Designing a minibinder against adenosylmethionine decarboxylase

The target is adenosylmethionine decarboxylase from Actinomycetes.

Target sequence: MTNAESLATEGIDVDDLCSYAVDVWVSDNSILTDEERLLQVLRTAAEKGNAKVLGEASHVFPNGAVTAILLLSASHLSIHTWPEFNLANVDLLAYGRLNGERMMESVEQGLSPTRINVTRMLRAVH

Starting binder sequence: SLEEDFKAQFRIMFKFFVKLFGQLLDKAMKNGEITKEEGAFLFSTMLAQFKGRYENMLAQVRTQQ

Predicted starting complex, target first:
């Protein structure tokens, strides 16, 4: 069974927008409070997904939590961390499931999770 | 309480996210990189994603009490 057969079974068009809501748990909290390291994880993911970055912004909260956002061409990729829960929330809107999967794989590699939960939603563009 | 602390922290984070995302969208629209319609779409999509996250996390916090 090929990847093309799997996509046809799911009824997913490669040009469809896909929304990803990802929860990542980590054992080492140090990345969750590291603004620049988190920005680099997002930049690397955008590169892997062939996404053009239009801008980026981030903020470090008093408790060390980080919000980081990349605005992509007609989409976005963001992360917010919850150090008290050893948790990061990652949100992505991607053109085509293949690009979205590449970006999420890159984020996973950059965060080294002990547990991950991924929710995928197709956005109708018709 | 844990629930009250979570709600307060989420609201602060959401305010900063909206501010930062809005600034990115405004700059991209002024630069002609996205249209006003694209900006509105991205903003509404962001709001929907945050609403879903809030509801899911609140439910998890409540089960810990």
């Amino acid at each position: 069974m090929t990847n093309a057969e799997s996509l046809a079974t799911e009824g997913i068009d490669v040009d469809d927008l896909c929304s990803y809501a990802v929860d990542v748990w980590v054992s080492d909290n140090s990345i969750l409070t590291d603004e620049e390291r988190l920005l680099q994880v997002l930049r690397t993911a955008a590169e892997k997904g062939n996404a053009k970055v239009l801008g980026e912004a981030s903020h470090v909260f008093p408790n060390g939590a980080v919000t980081a956002i990349l605005l992509l061409s007609a989409s976005h990729l963001s992360i917010h961390t919850w150090p008290e829960f050893n948790l990061a929330n990652v949100d992505l809107l991607a053109y085509g499931r293949l690009n979205g999967e590449r970006m999420m794989e890159s984020v996973e590699q950059g965060l080294s999770p002990t547990r991950i939960n991924v929710t995928r939603m197709l956005r109708a563009v018709h | 309480s844990l629930e009250e602390d979570f709600k307060a922290q989420f609201r602060i984070m959401f305010k900063f996210f909206v501010k930062l995302f809005g600034q990115l969208l405004d700059k991209a629209m002024k630069n002609g990189e996205i249209t006003k319609e694209e900006g509105a779409f991205l903003f509404s999509t962001m709001l929907a994603q945050f609403k879903g996250r809030y509801e899911n996390m609140l439910a998890q916090v409540r089960t810990q009490q």

Every structure and outcome here is a computed prediction, and nothing has been measured.

What happens when p.Phe16Glu + p.Phe17Tyr puts polar groups on the binder's first helix?

Result: The candidate scores above the start. Glu16 stays against the target's His59 and Phe61 and adds a hydrogen bond to His59. Tyr17 trades target Thr67 for His80 and hydrogen-bonds to Ser78. Adding polar partners while preserving packing may explain the gain, though neither edit can be credited alone. Both carry forward in the best design so far.

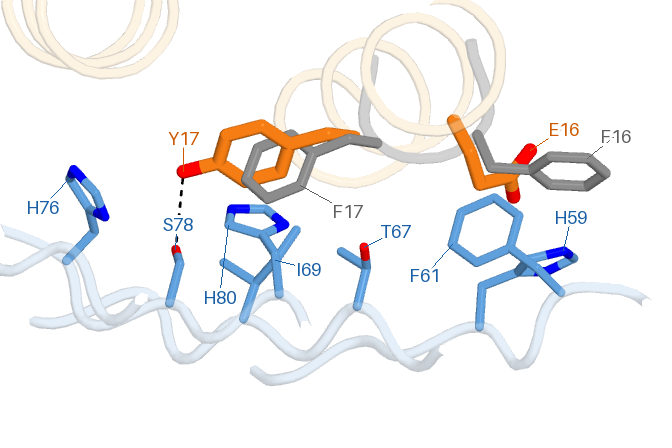
The edits p.Phe16Glu + p.Phe17Tyr, with old side chains gray, new ones orange and target residues, including His59, Phe61 and Ser78, blue. These views use one predicted model apiece and draw its polar contacts as dashes; the text goes by what most predictions agree on, which may be fewer bonds.

How does the binder fare when p.Glu16Tyr + p.Arg53Asn removes a charge from each helix?

Result: It scores about level with the best design so far. Tyr16 touches target His59 and Phe61 without the hydrogen bond. On the second helix, Asn53 replaces arginine's salt bridges to target Asp23 and Asp91 with a hydrogen bond to Asp91. New bonds from binder Thr45 and Asn56 to target His76 and Asp23, respectively, may compensate. Neither edit is kept.

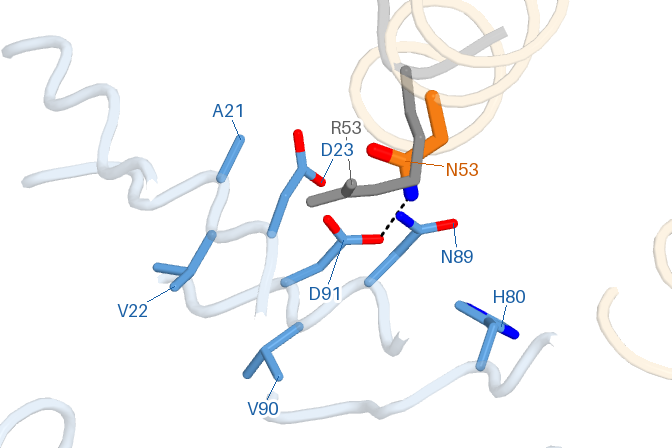
The edit p.Arg53Asn near target Asp23, Asn89 and Asp91.

What does p.Glu33Ile do in the loop between the binder's helices?

Result: The modelled interaction gets much weaker. Glutamate and isoleucine both lie against target Leu54, so the contacts do not explain the drop. Perhaps a branched, nonpolar side chain suits the loop's shape or exposure poorly.

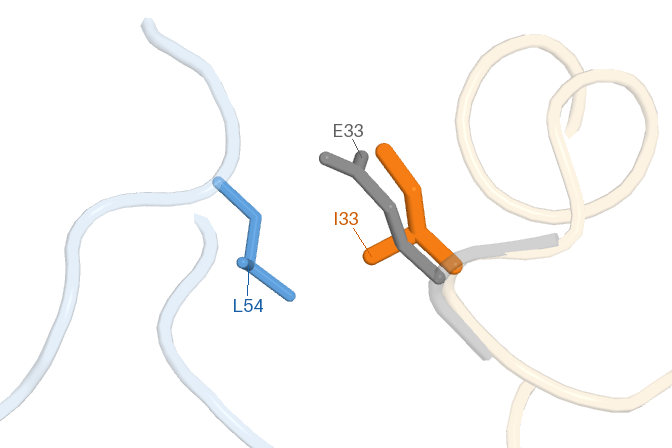
The edit p.Glu33Ile beside target Leu54.

What follows from trimming a first-helix side chain to a methyl group with p.Glu16Ala?

Result: This edit is expected to reduce affinity. Alanine still reaches target Phe61 but loses all contact with His59, including the hydrogen bond. Because the edit stands alone, it suggests that reaching this histidine is part of what makes glutamate useful.

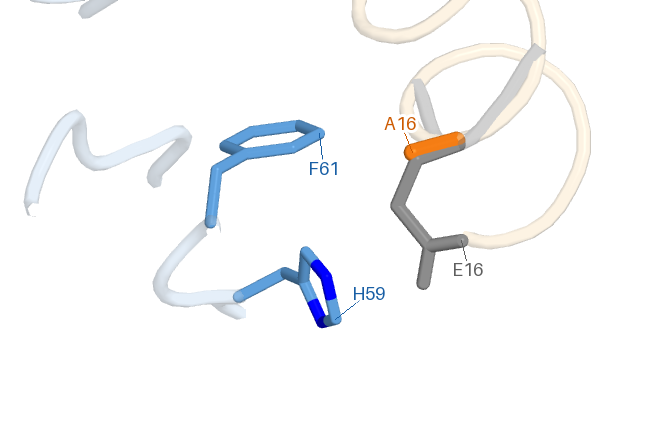
The edit p.Glu16Ala with target His59 and Phe61.

How does a large ring a turn earlier, p.Met13Trp, compare?

Result: The score is essentially unchanged. Methionine lies among target Phe61, His80 and Trp82. Tryptophan leaves Phe61, reaches Asn89 and hydrogen-bonds to His80, while binder Phe10 loses touch with target Trp82. Gains and losses appear to cancel, and Met13 stays.

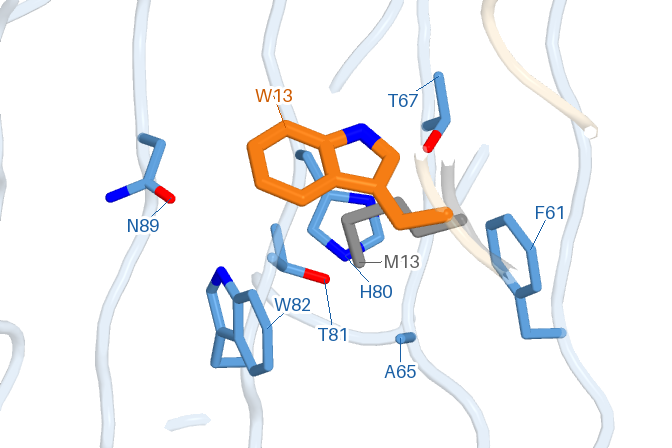
The edit p.Met13Trp among target Phe61, His80, Trp82 and Asn89.

What about tryptophans farther along that helix, p.Glu16Trp + p.Leu24Trp?

Result: The candidate is far inferior by the score. Trp16 spreads over target Ala57, Ser58 and Thr67 but gives up Phe61 and the hydrogen bond to His59. Trp24 meets the same target residues as leucine, while binder Leu20, between the edits, loses target Ser58 and Ile69. The rings may crowd the helix against the target's sheet, although their effects cannot be separated.

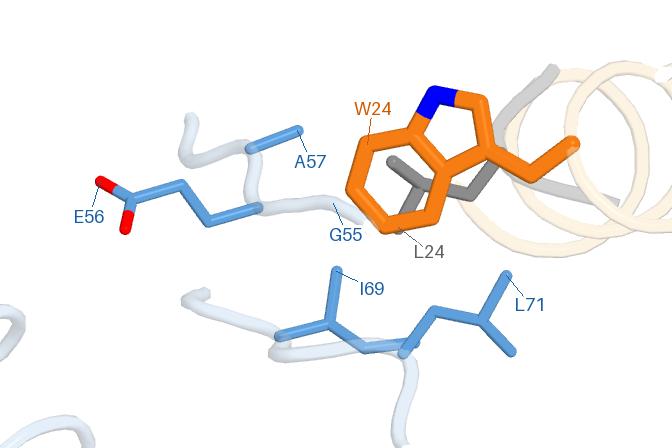
The edit p.Leu24Trp over target Gly55, Glu56, Ala57, Ile69 and Leu71.

What comes of rearranging charge in and near the binder's loop with p.Ala28Glu + p.Glu33Lys?

Result: Predicted affinity falls sharply. Ala28, on the first helix, only grazes target Leu71, whereas glutamate presses against Leu54 and Leu71. Lys33 largely lets go of target Leu54. Placing a charge against leucines could be costly, as could disturbing the loop.

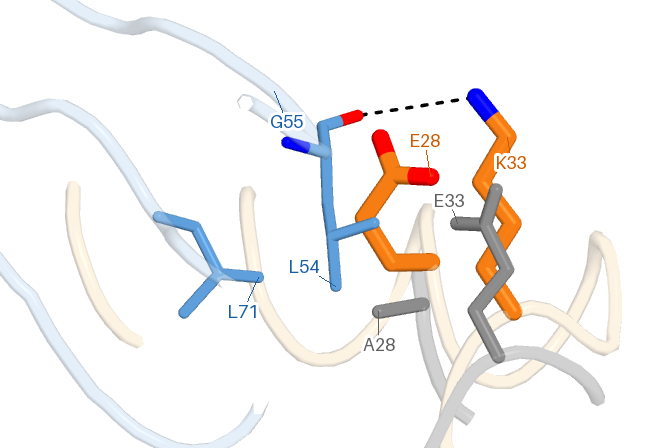
The edits p.Ala28Glu + p.Glu33Lys near target Leu54 and Leu71.

Suppose p.Tyr17Ile + p.Leu20Tyr shifts the tyrosine one turn along the first helix: what then?

Result: This scores far below the best design so far. Ile17 touches target Thr67 and His80 but loses Ile69 and the hydrogen bond to Ser78. Tyr20 bonds to target His59 while leaving Ser58 and Ile69. Both positions thus withdraw from a hydrophobic strand residue, a loss the new bond may be unable to repay.

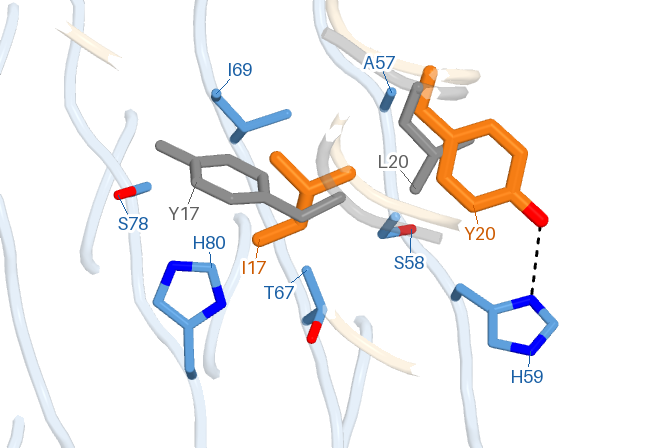
The edits p.Tyr17Ile + p.Leu20Tyr with target His59, Thr67, Ile69 and Ser78.

What is the effect of p.Met13Gln, a polar side chain of similar length?

Result: The modelled interaction holds about steady. Glutamine keeps target Phe61 and Trp82 but drops His80, and binder Phe6 picks up target Phe85. Position 13 seems to tolerate varied chemistry. The edit is not carried forward.

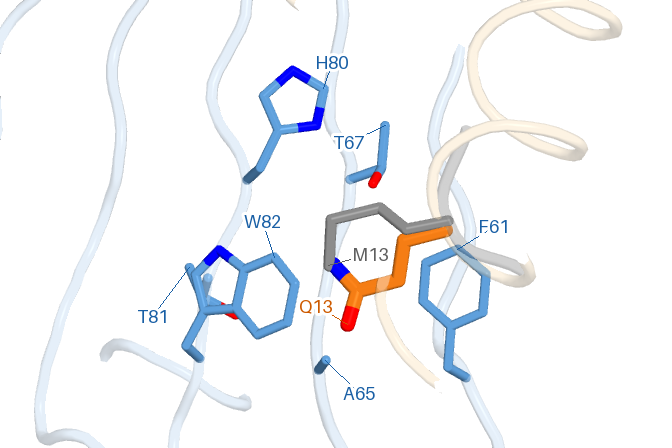
The edit p.Met13Gln beside target Phe61, His80 and Trp82.

How does the first helix respond to p.Glu16Asp + p.Leu24Lys?

Result: The candidate scores far lower, and its placement on the target is too uncertain for new contacts to be read. Aspartate has less reach than the glutamate that bonds to target His59, and lysine brings charge to where leucine covers target Ala57, Ile69 and Leu71. Either might contribute.

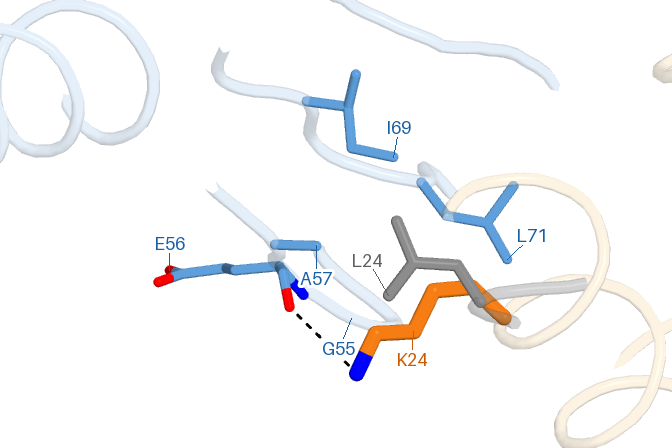
The edit p.Leu24Lys with target Ala57, Ile69 and Leu71.

And if that lysine has a different companion on the helix, as in p.Gln9Asn + p.Leu24Lys?

Result: The pair is expected to reduce affinity greatly. Asn9 preserves glutamine's contact with target Trp82. Lys24 hydrogen-bonds to the backbone of target Glu56 but loses Gly55 and Ile69, and binder Met13, Tyr17 and Leu20 also shed contacts. Charge on a nonpolar patch is the likelier cause, though the lysine is not tested alone.

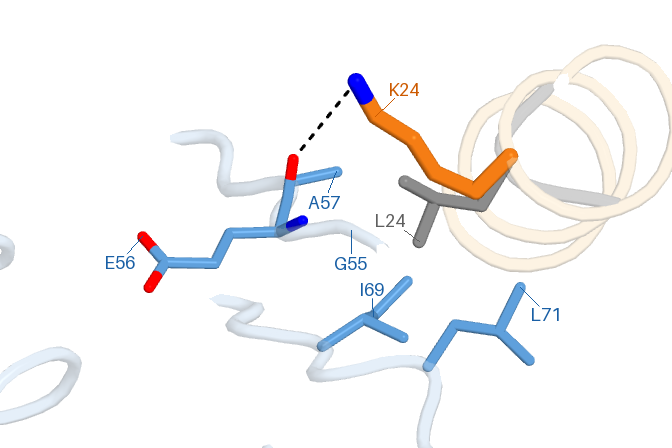
The edit p.Leu24Lys with target Gly55, Glu56 and Ile69.

On the second helix, what does enlarging one side chain and shortening another with p.Leu42Trp + p.Gln49Asn do?

Result: The modelled interaction gets weaker. Trp42 keeps leucine's contacts with target Ala74 and Ser75 and adds Leu71, His76 and Leu93. Asn49, however, loses glutamine's hydrogen bonds to target Ser19 and His76 and its contact with Asp91. The shorter amide may fall out of reach, or the ring may fit awkwardly despite touching more.

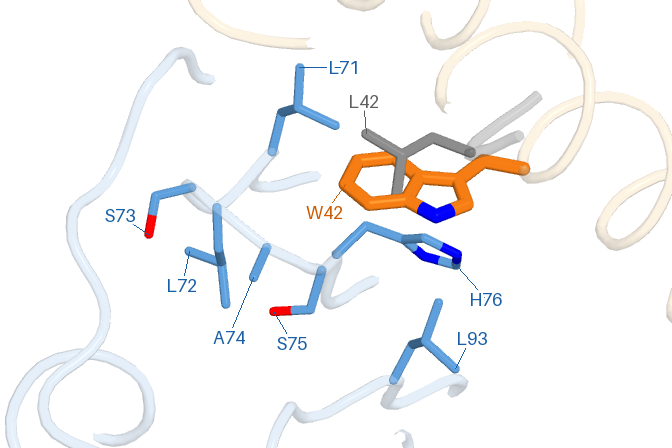
The edit p.Leu42Trp among target Leu71, Ala74, Ser75, His76 and Leu93.

Where does p.Tyr17Ile + p.Phe21Tyr, in the middle of the first helix, leave the design?

Result: It roughly ties the best design so far and is not kept. Ile17 again loses target Ile69 and Ser78. Tyr21 retains phenylalanine's contacts with target Ile69 and His76, adds Leu71 and hydrogen-bonds to His76. Either this offsets a cost of Ile17, or Ile17 costs little and the earlier drop owes more to Tyr20.

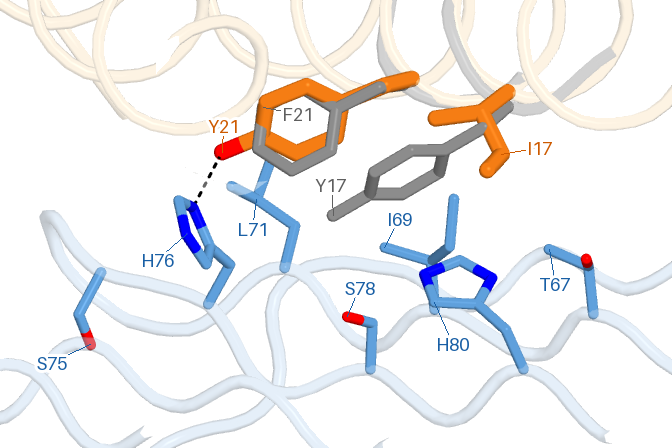
The edits p.Tyr17Ile + p.Phe21Tyr near target Ile69, Leu71, His76 and Ser78.

What about an edit on each helix, p.Met13Gln + p.Thr45Ser?

Result: Little change in affinity is predicted. Gln13 again keeps target Phe61 and Trp82 without His80. Threonine rests against target Arg123, whereas the smaller serine only brushes Leu93, suggesting that the threonine's methyl group contributes little here. Both edits are left behind.

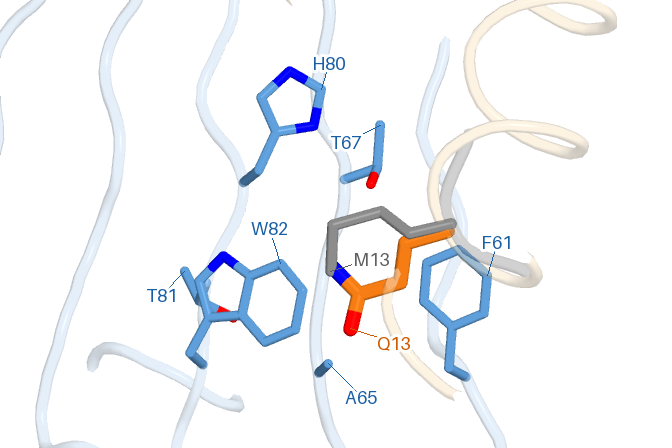
The edit p.Met13Gln with target Phe61, His80 and Trp82.

How does a larger nonpolar residue near the loop, p.Ala28Leu, perform?

Result: By the score, it is much inferior. Leucine reaches target Leu54 and Leu71, where alanine makes scant contact, but binder Glu33 loses its hold on Leu54. Since glutamate at 28 also accompanies a large drop, size may matter more than polarity, perhaps because bulk displaces the loop.

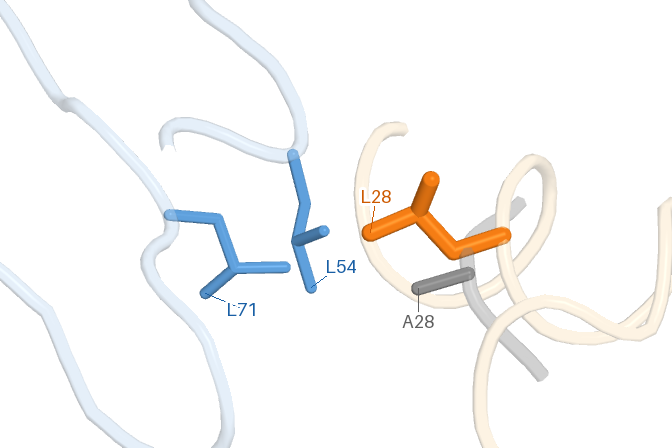
The edit p.Ala28Leu beside target Leu54 and Leu71.

What happens when p.Glu16Leu + p.Arg53Thr replaces charged side chains with branched, neutral ones?

Result: The candidate scores below the best design so far. Leu16 touches target His59 and Phe61 but cannot supply the hydrogen bond. Thr53 stays by target Asn89 and bonds to Asp91, without the salt bridges or the bond to the Val90 backbone. These losses may matter, but the Tyr16 and Asn53 candidate absorbs similar ones, so the explanation is incomplete.

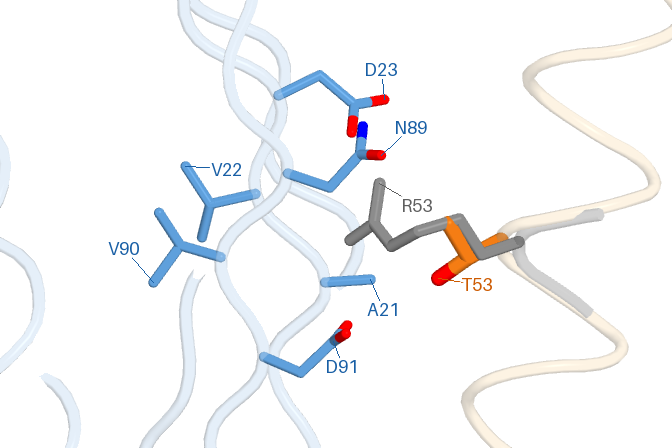
The edit p.Arg53Thr near target Asp23, Asn89 and Asp91.

What does p.Arg53Phe do by itself?

Result: It is expected to reduce affinity. The ring settles against target Trp82 and Asn89 but offers nothing to the carboxylates of Asp23 and Asp91, which pair with arginine. This acidic patch apparently prefers a positive or hydrogen-bonding partner.

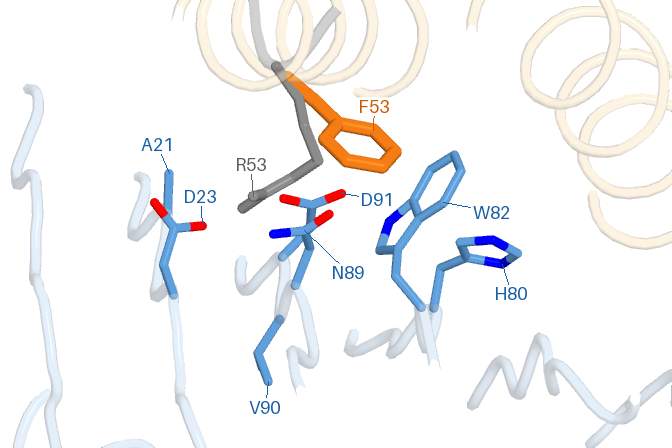
The edit p.Arg53Phe among target Asp23, Trp82, Asn89 and Asp91.

What does an aromatic ring toward the binder's C terminus, p.Gln60Tyr, do?

Result: The modelled interaction gets stronger, and the edit is kept. Glutamine hardly reaches target Trp25, whereas tyrosine hydrogen-bonds to it and nestles against Trp25, Phe85 and Leu87. Binder Asn56 gains a bond to target Asp23, and binder Phe21 and Met57 reach target Leu71 and Asn89, respectively, although Gln49 loses its bond to target Ser19. A ring with a polar tip plausibly suits this largely unused hydrophobic patch.

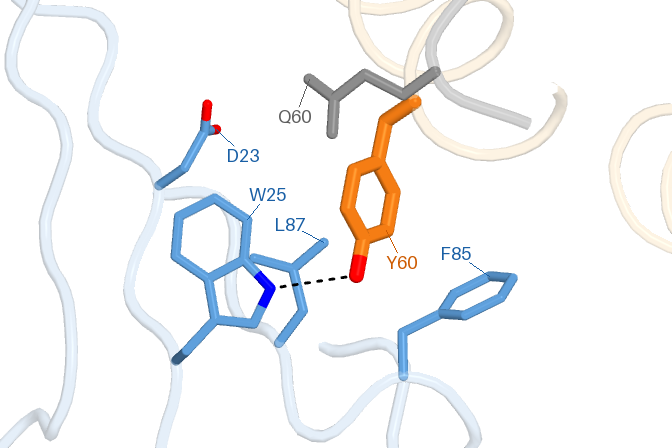
The edit p.Gln60Tyr with target Asp23, Trp25, Phe85 and Leu87.

The best design overall carries p.Phe16Glu + p.Phe17Tyr + p.Gln60Tyr. It scores far above the start, and its interface is predicted with confidence.

Final binder sequence: SLEEDFKAQFRIMFKEYVKLFGQLLDKAMKNGEITKEEGAFLFSTMLAQFKGRYENMLAYVRTQQ

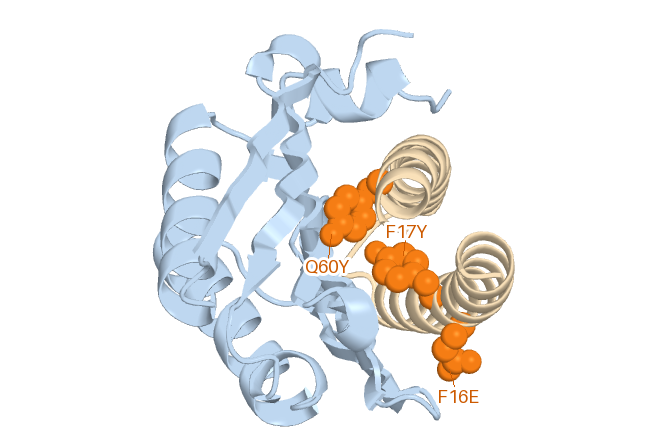
The whole final complex, with the target pale blue, the binder pale orange and the edited side chains Glu16, Tyr17 and Tyr60 as orange spheres.

What, then, does this target want from a binder? Along the first helix, the predictions favor nonpolar side chains such as Leu20, Phe21 and Leu24 over the target's Ala57, Ile69 and Leu71. Beside them they favor Glu16 against target His59 and Phe61, and Tyr17 against Ser78 and His80. The hydrogen bonds first seen for that pair are not evident in the final model, so reach and fit may matter as much. Binder position 13 is permissive, accepting methionine, glutamine or tryptophan.

Along the second helix, the predictions favor Tyr60 against target Trp25, Phe85 and Leu87, and Arg53 facing target Asp23 and Asp91, though Asn53 holds level when paired with Tyr16. Binder Leu42 and Gln49 are preferred to the tryptophan and asparagine tried together. The predictions argue against alanine at binder position 16, bulk at 28, isoleucine in place of Glu33 and phenylalanine at 53. On the evidence of paired edits only, they also disfavor tyrosine at 20, lysine or tryptophan at 24, and lysine at 33. A larger side chain seems to help where it reaches unused surface while its neighbors stay in place.